# An antibody interface on a DUF1801 protein

The target is a DUF1801 domain-containing protein from a Microbacteriaceae bacterium, and the sequence used here may represent only one domain of it.

Target sequence: MRKLERDEAELYFDLIPKSQAEVLLDLRARLVKLAKAEEDLIISYQLPTIRVEGKNFLAFAAWKDFYSIYLLSGRLGEFIADELTQGDLDKSTLRFAWNERVTDKTLKLLIKAKKEELAAKAR

The binder is an antibody Fv, with residues numbered sequentially along each chain.

Starting design: VH: EVQLVESGGGLMRPGGSLKLSCAASGFDIYYSSMSWVRQTPEKRLEWVAYIGEGDGDIYYADTEKGRFTISRDNAKNTLYLQLSSLKIEDTAMYYCVRSHSPLDGNLYWGQGTSVTVSS VL: DIKMTQSPSSMYASLGERVTFTCKASQDIEDYLSWFQQRPGKSPKTLIYRADDLADGVPSRFSGSGSGQDYSLTISSLEYEDMGVYFCLQNYNHHWTFGGGTKLELK

Backbone model:
């Protein structure tokens, strides 16, 4: 990742309300740790994005009344829907109210499913 | 069923104004990224305007230069495009377009409303 | 703006043939590439998004491939209903740009 892309990621969190930035920075830190992601958070297409093995893995964003996790997959939502215990899932987007913290259980579900999908595509 | 029904097109003289509407059903436009895309008589597709989910960021194509305004009424589940200072090159079929998110290229297209600008 | 170049502008094919469309971006678009079909007199319909993800209800004879700047759409065995114009789109940024289209006609 280039230095400019890292600076853009830092700018994203500076430009949203502090309370929202705290929620998303906590989410970022947990995703990086649990997914063993590459250490750099980048903005891909102006959204904070976690990369694993050089590929876009999951993205997320702050909006006025909610935050979203983007699965970056047309079918991943179908595979996890029955196990999902929080959030509002709409195909490839998982939304949360600002007061609903994503649990580590949910993050592990997303990460496991996403890693399996990417491994299958690499073959 | 996702449905997008555009209306408000017509025949106009240069310099005129129109307001296009897109009535959405089967989903809540507040949680979607919504766009206007037009198709010229030469069949080229041109993006016109975008409004993000949650009443997020708004973007316009450079060729519009402040002549068009995208908006939505979330209570009526309706997307709008206000066209002003119309030019002959604005002649096109105008499509209302939905995506689930800014990164999702799985677009849902309406049936279009025709705008013709001629002197 | 990111320029999308489609070639050829038109092609002729027979029923049952394998048909390949190409689309080239002026920069790396990281697989943010969609393919649409427009049948005569109809609005566009999404076939493929994220370079190779098949949209709901699209027959499996359609597939997408490519990365970086170079992308392809393939119809494995052409059917009569596949006639129309095929467009690519980059959604790498909010300033969407479309390719010029490729018209597919029955030989």
């Amino acid at each position: 990742m280039r230095k400019l892309e890292r600076d853009e990621a830092e700018l994203y969190f500076d430009l949203i309300p502090k309370s929202q930035a705290e929620v998303l920075l906590d989410l970022r830190a947990r995703l990086v740790k649990l997914a063993k992601a590459e250490e750099d958070l980048i903005i891909s297409y102006q959204l904070p994005t976690i990369r694993v093995e050089g590929k876009n893995f999951l993205a997320f964003a702050a909006w006025k009344d909610f935050y979203s996790i983007y699965l970056l997959s047309g079918r991943l939502g179908e595979f996890i829907a029955d196990e999902l215990t929080q959030g509002d899932l709409d195909k490839s987007t998982l939304r949360f109210a600002w007061n609903e913290r994503v649990t580590d259980k949910t993050l592990k579900l997303l990460i496991k499913a996403k890693k399996e999908e990417l491994a299958a595509k690499a073959r | 069923e996702v449905q997008l029904v555009e209306s408000g097109g017509g025949l106009m003289r240069p310099g005129g104004s129109l307001k296009l509407s897109c009535a959405a059903s089967g989903f809540d436009i507040y949680y979607s990224s919504m766009s206007w895309v037009r198709q010229t008589p030469e069949k080229r597709l041109e993006w016109v305007a975008y409004i993000g989910e949650g009443d997020g960021d708004i973007y316009y194509a450079d060729t519009e230069k402040g002549r068009f305004t995208i908006s939505r009424d979330n209570a009526k589940n309706t997307l709008y495009l206000q066209l002003s200072s119309l030019k002959i090159e604005d002649t096109a079929m105008y499509y209302c377009v939905r995506s689930h998110s800014p990164l999702d290229g799985n677009l849902y297209w309406g049936q279009g409303t025709s705008v013709t600008v001629s002197s | 703006d990111i320029k999308m170049t489609q070639s050829p502008s038109s092609m002729y094919a027979s029923l049952g043939e394998r048909v390949t469309f190409t689309c080239k971006a002026s920069q790396d678009i990281e697989d943010y590439l969609s393919w649409f079909q427009q049948r005569p007199g109809k609005s566009p319909k999404t076939l493929i998004y994220r370079a190779d993800d098949l949209a709901d209800g699209v027959p499996s004879r359609f597939s997408g491939s490519g990365s970086g700047q170079d992308y392809s759409l393939t119809i494995s065995s052409l059917e009569y209903e596949d006639m129309g114009v095929y467009f690519c789109l980059q959604n790498y940024n909010h300033h969407w740009t479309f390719g010029g289209g490729t018209k597919l006609e029955l030989k």

The site spans strands, loops and part of a helix. The heavy chain faces the target's aromatic Trp63, Phe66 and Tyr70, with Arg95 nearby, while the light chain reaches the target's Arg51, Asn56 and Lys121. Both chains meet target Tyr45 and Leu72. All structures here are predicted, and every statement about binding rests on calculations from those models, not on measurement.

## Light-chain CDR1 and heavy-chain CDR1 and CDR3

Round 1 makes the light-chain replacement E30D, shortening a glutamate that forms a salt bridge with target Arg51. Predicted binding is essentially unchanged, and the starting design stays. The aspartate gives up the salt bridge and hydrogen-bonds to target Asn56, so one polar contact may compensate for the other.

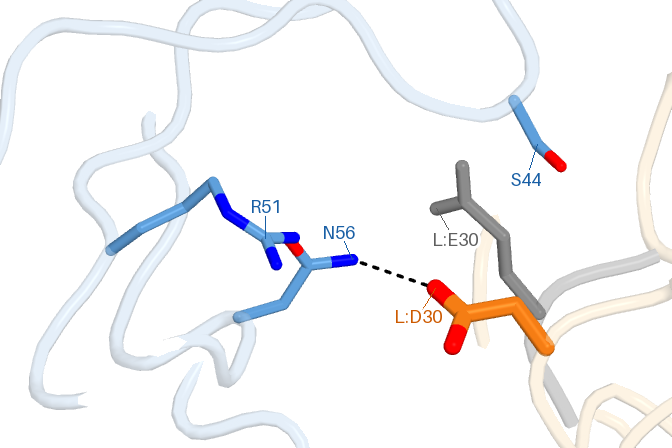
Light-chain E30D near target Ser44, Arg51 and Asn56, with the old side chain gray, the new one orange and target residues blue. Throughout, dashed lines are the polar contacts of just the one model drawn; the discussion ignores those that don't recur across predictions.

Round 2 combines heavy-chain Y31V/S101I. Tyr31 lies against target Phe66 and Arg95 and hydrogen-bonds to the latter through its backbone, while Ser101 rests on target Tyr70. The pair is strongly disfavored by the calculation and is dropped. The model cannot place this variant on the target reliably, so its contacts offer no explanation, and neither replacement can be singled out.

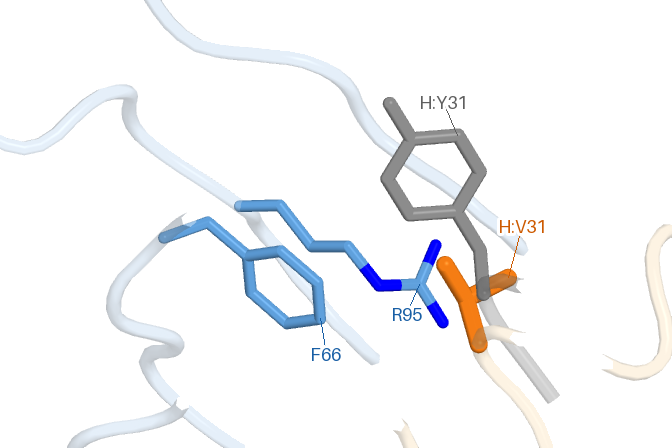
Heavy-chain Y31V beside target Phe66 and Arg95.

Round 3 tests heavy-chain S101D/G105P, changing the serine against target Tyr70 and a glycine with no consistent target contact. This design is predicted to bind far worse than the start. The aspartate only grazes target Tyr70, Leu72 and Ser73, and the proline makes no lasting contact. A charge may be unwelcome beside these largely nonpolar neighbors, or proline may restrict the loop's shape; the pair does not separate these possibilities.

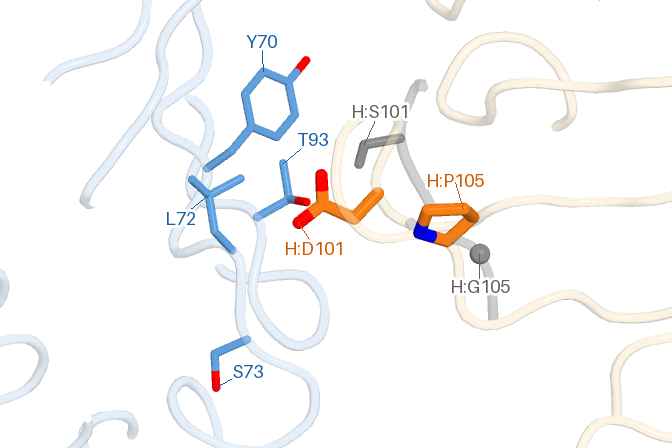
Heavy-chain S101D/G105P with target Tyr70, Leu72, Ser73 and Thr93.

In round 4, heavy-chain S101Y alone replaces the serine next to target Tyr70. The modelled interaction gets much weaker, and the serine is retained. Yet the new ring contacts both Tyr70 and Leu72 of the target, so touching more residues is no guarantee of a better fit. Isoleucine, aspartate and tyrosine are all larger than serine, which suggests limited room, although only tyrosine is tested by itself.

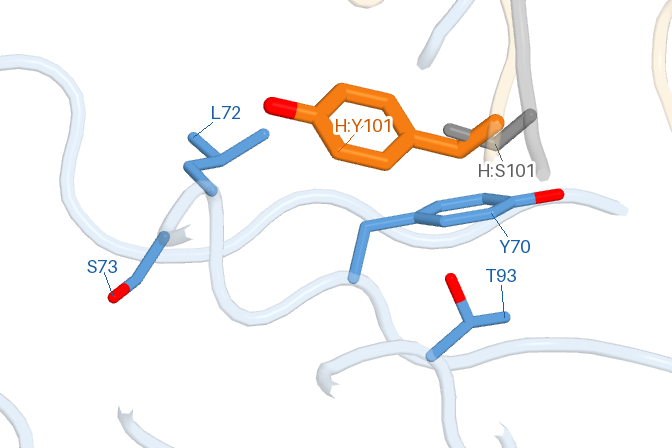
Heavy-chain S101Y among target Tyr70, Leu72, Ser73 and Thr93.

Round 5 introduces heavy-chain Y31S, removing the ring that lies against target Phe66 and Arg95. The predicted effect is neutral, and the replacement is not adopted. Serine preserves the backbone hydrogen bond to target Arg95, with which heavy-chain Glu53 now forms a salt bridge. The ring appears dispensable, which hints that the loss in round 2 owes more to the isoleucine, though valine could behave differently from serine.

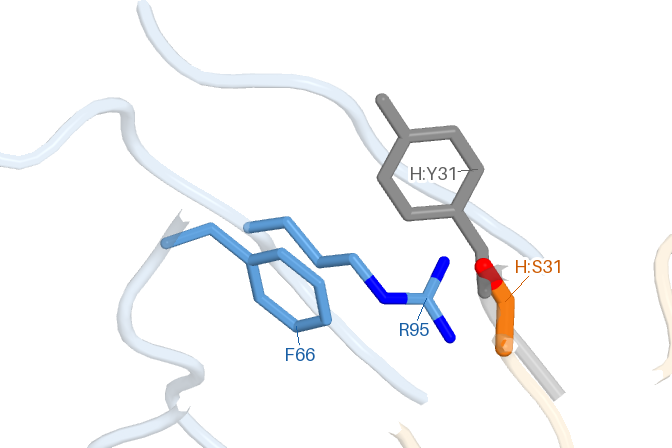
Heavy-chain Y31S beside target Phe66 and Arg95.

Round 6 applies heavy-chain P102E to a proline nestled against target Leu47 and Tyr70. Predicted binding is weaker, so proline stays. The glutamate contacts target Tyr45 instead, and heavy-chain Glu53 loses its hydrogen bond to target Ser68. A compact, nonpolar ring probably suits this hydrophobic patch better than a flexible, charged side chain.

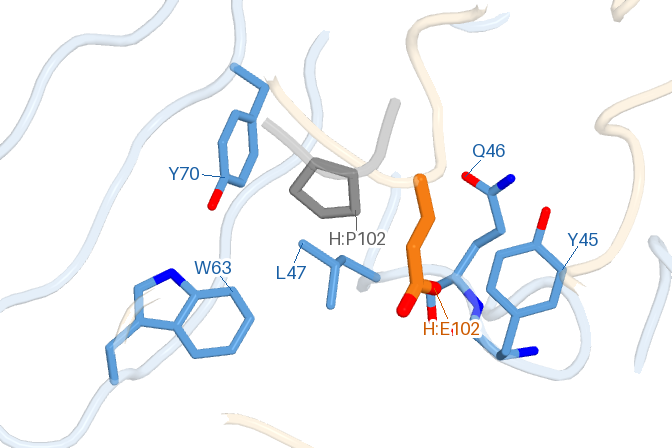
Heavy-chain P102E with target Tyr45, Gln46, Leu47, Trp63 and Tyr70.

## Heavy-chain CDR2 and CDR3

Round 7 makes heavy-chain Y59F, taking the hydroxyl off a tyrosine that only brushes target Gln46. The predicted effect is positive, and this becomes the best design so far. Phenylalanine settles against target Tyr45 and Gln46. Heavy-chain Asp55 gains contact with target Lys64, including a hydrogen bond to its backbone, and heavy-chain Glu53 pairs with target Arg95, while light-chain Asp56 loses its salt bridge to target Lys91. Losing the hydroxyl may let the whole loop sit more closely.

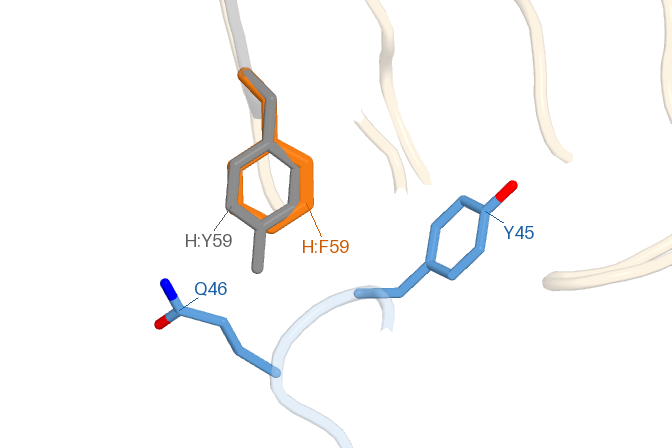
Heavy-chain Y59F near target Tyr45 and Gln46, with the old binder laid onto the new pose.

Round 8 builds on that design with heavy-chain F59H/H100Q. Phe59 contacts target Tyr45 and Gln46, while His100 lies against target Asp90 and Lys91 and hydrogen-bonds to the Asp90 backbone. The combination is disfavored by the calculation and set aside. Heavy-chain His59 has no stable partner, and Gln100 merely skims target Lys91, Ser92 and Thr93. The salt bridge from heavy-chain Glu53 to target Arg95 also disappears. Since both positions lose contacts, either replacement could be responsible.

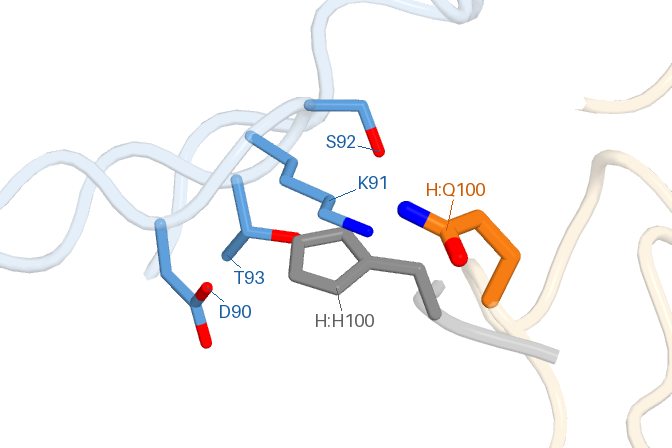
Heavy-chain H100Q beside target Asp90, Lys91, Ser92 and Thr93.

## Light-chain CDR2 and CDR3 and the base of heavy-chain CDR3

Round 9 pairs light-chain D53S/Y92K. Asp53 forms a salt bridge with target Lys121, and the backbone of Tyr92 hydrogen-bonds to target Ser44. The variant is predicted to bind worse and is not kept. Lysine maintains the backbone bond, but serine trades the salt bridge for contact with target Arg75, and light-chain Arg50 now sits close to the like charge of target Lys121. Both replacements make the binder more positive near a lysine- and arginine-rich surface, a plausible shared cost.

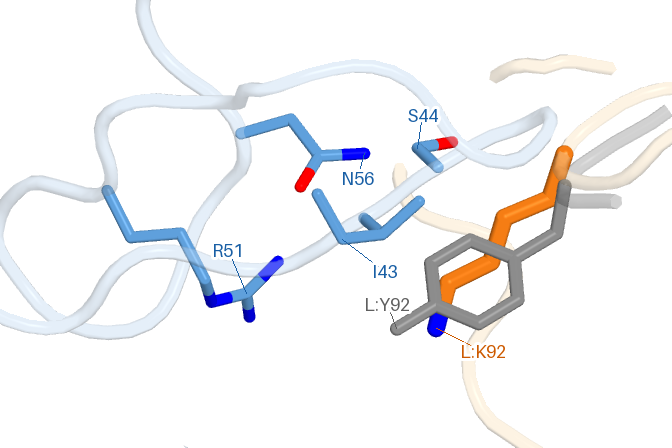
Light-chain Y92K with target Ile43, Ser44, Arg51 and Asn56.

Round 10 tests light-chain H94N, at a histidine resting against target Tyr45. Predicted binding stays about level, leaving the best design so far in place. Asparagine makes the same contact, which suggests that a ring is not required here.

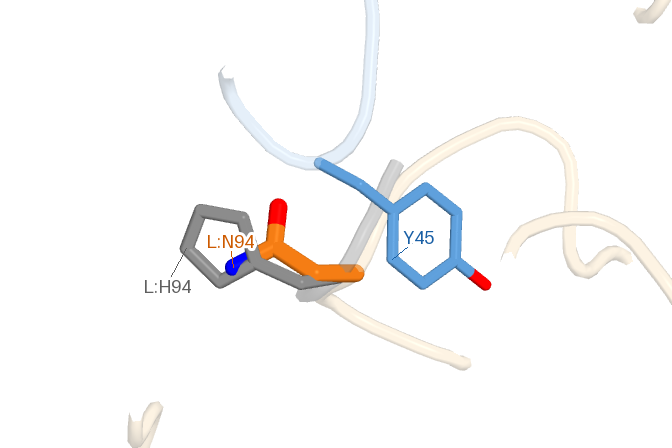
Light-chain H94N against target Tyr45.

In round 11, heavy-chain Y108W enlarges a residue that scarcely reaches target Lys91. The calculation shows no clear preference, and tyrosine remains. Tryptophan's contact with that lysine is just as marginal, so the position is probably too peripheral for added bulk to matter.

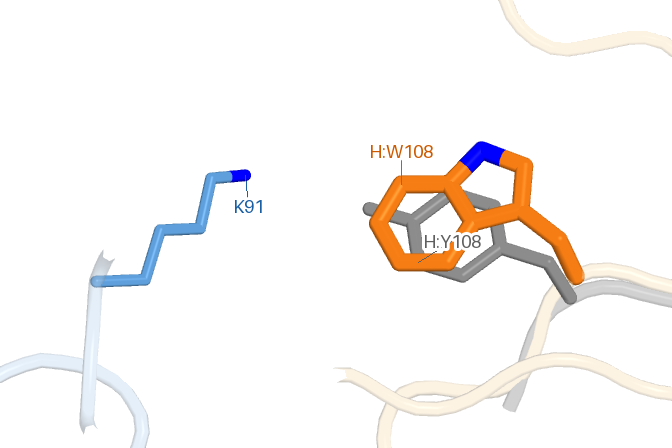
Heavy-chain Y108W near target Lys91.

Round 12 makes light-chain Y92R alone, at the tyrosine whose backbone bonds to target Ser44. The predicted effect is negative, and the replacement is discarded. Arginine loses that bond and only lightly touches target Ile42, Ser44 and Tyr45. Light-chain Glu30 also loses a hydrogen bond to the backbone of target Asn56, and heavy-chain Asp55 lets go of target Lys64. Together with round 9, this suggests that a long, positive side chain fits poorly here, perhaps because target Arg51 is nearby.

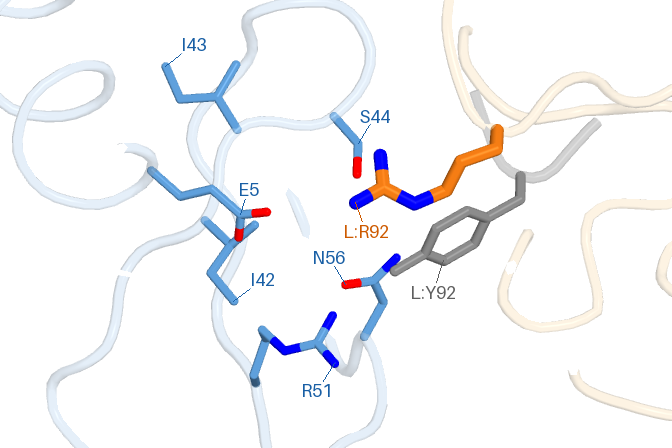
Light-chain Y92R with target Glu5, Ile42, Ile43, Ser44, Arg51 and Asn56.

## The loops facing target Gln46, Trp63 and Leu72

Round 13 introduces heavy-chain D57M, where the aspartate lies against target Trp63. Predicted binding is stronger, and Met57 joins Phe59 in the heavy chain of the best design so far. The methionine contacts target Gln46, and light-chain Asp53 gains contact with target Arg75. A flexible, uncharged side chain is probably easier to bury in this partly aromatic region than a carboxylate, which must shed water.

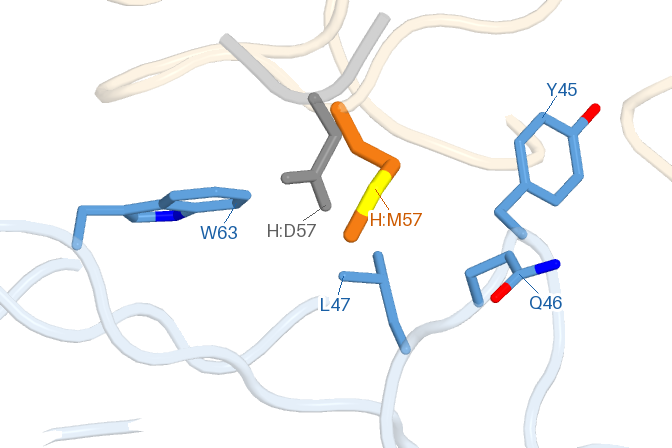
Heavy-chain D57M with target Tyr45, Gln46, Leu47 and Trp63.

Round 14 tests light-chain R50Y. The arginine forms a salt bridge with target Glu117, hydrogen-bonds to the backbone of target Leu72, and both contacts target Lys121 and bonds to it through its own backbone; it also lies near the like charge of target Lys114. The modelled interaction is about as strong as before, so arginine stays. Tyrosine lies against target Ser73 and Lys121 and preserves the backbone bond to the latter, while light-chain Asp53 loses its salt bridge to that lysine. New packing and relief from repulsion may offset the lost polar contacts.

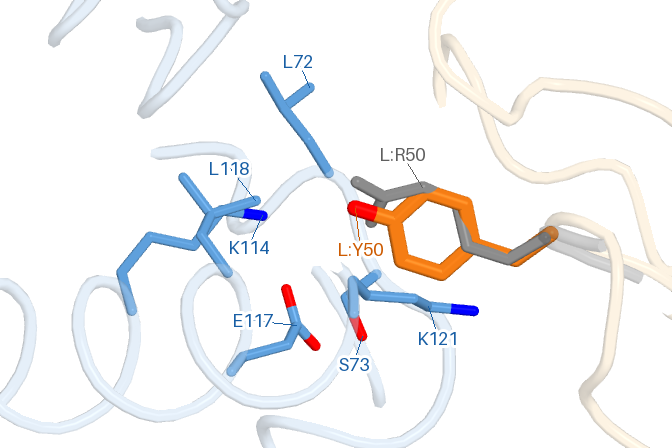
Light-chain R50Y with target Leu72, Ser73, Lys114, Glu117, Leu118 and Lys121.

Round 15 adds a methyl group through heavy-chain G56A, at a glycine in faint contact with target Trp63. The modelled interaction gets weaker, and glycine is retained. Alanine does press against the tryptophan, but heavy-chain Asp55 loses both its contact with that ring and its hydrogen bond to the backbone of target Lys64. Heavy-chain Tyr30 also loses its bond to target Asp65. Glycine probably permits a turn or a close approach that its neighbors depend on.

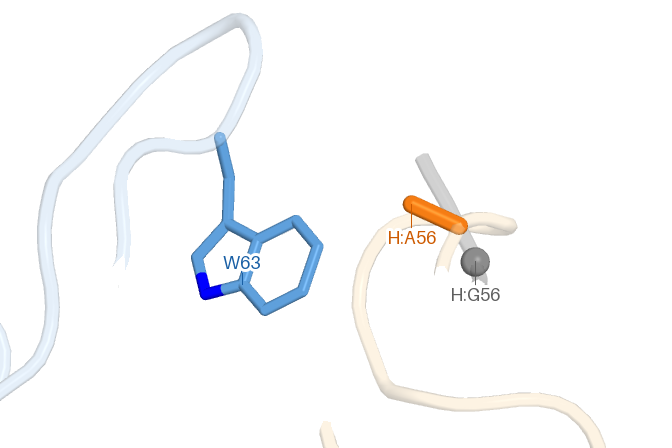
Heavy-chain G56A beside target Trp63.

Round 16 combines heavy-chain F59S/L103H. Phe59 lies against target Tyr45 and Gln46, and Leu103 against target Tyr45 and Leu72. The pair is favored by the calculation and carried forward. Histidine keeps the leucine's contacts and adds a hydrogen bond to target Asn56. Serine hardly reaches target Gln46, but that residue now hydrogen-bonds to the backbone of heavy-chain Ile58 and contacts light-chain His94. Heavy-chain Asp104 gains contact with target Gly74, while hydrogen bonds from heavy-chain Tyr30 to target Asp65 and heavy-chain Ser101 to target Ser92 are lost. The histidine's added bond and a closer approach around the small serine are both plausible causes, and neither replacement is tested alone.

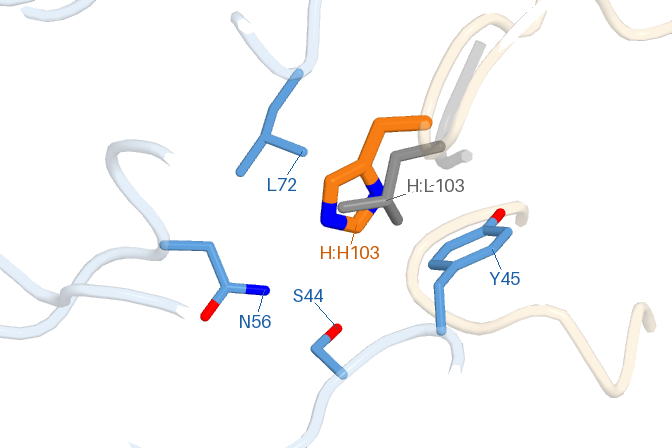
Heavy-chain L103H with target Ser44, Tyr45, Asn56 and Leu72.

## The interface as a whole

The best design overall comes from round 16 and differs from the start by heavy-chain D57M/Y59S/L103H. It is predicted to bind far better than the starting design, and its interface is modelled with confidence.

Final design: VH: EVQLVESGGGLMRPGGSLKLSCAASGFDIYYSSMSWVRQTPEKRLEWVAYIGEGDGMISYADTEKGRFTISRDNAKNTLYLQLSSLKIEDTAMYYCVRSHSPHDGNLYWGQGTSVTVSS VL: DIKMTQSPSSMYASLGERVTFTCKASQDIEDYLSWFQQRPGKSPKTLIYRADDLADGVPSRFSGSGSGQDYSLTISSLEYEDMGVYFCLQNYNHHWTFGGGTKLELK

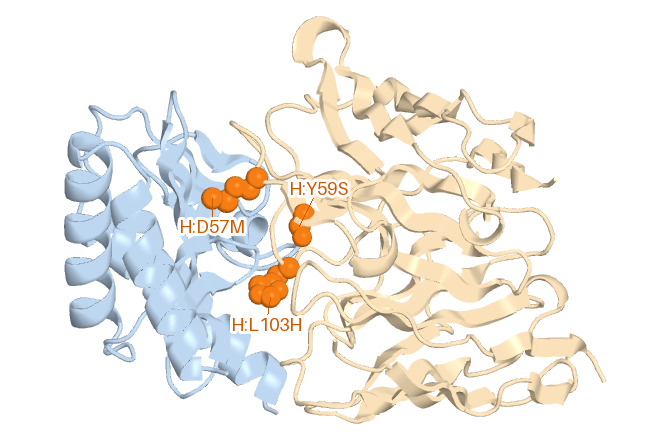
The whole final complex, with the target pale blue, the binder pale orange and side chains that differ from the start as orange spheres.

The predictions favor an interface built around the target's aromatic residues and fastened by polar contacts. In the heavy chain, Glu53 hydrogen-bonds to target Trp63, Ser68 and Tyr70 and pairs with Arg95, while His100 engages target Asp90 and Lys91. Heavy-chain CDR3 appears to need a small residue at 101 and compact, nonpolar proline at 102. At heavy-chain 103, the favored design has a histidine that both packs and hydrogen-bonds. In heavy-chain CDR2, the predictions prefer glycine at 56 and uncharged methionine at 57, which finally contacts target Tyr12, Gln46 and Trp63. Heavy-chain position 59 depends on context: phenylalanine improves on tyrosine, yet serine serves alongside His103.

The light chain meets target Arg51 and Lys121 with acidic residues at 30, 52 and 53, and its CDR3 holds target Tyr45, partly through backbone hydrogen bonds. The tested replacements at light-chain 30, 50 and 94 and heavy-chain 108, like serine at heavy-chain 31, change little. The predictions argue against bulk at heavy-chain 101, a negative charge at heavy-chain 102, even a methyl group at heavy-chain 56, and a long, positive side chain at light-chain 92.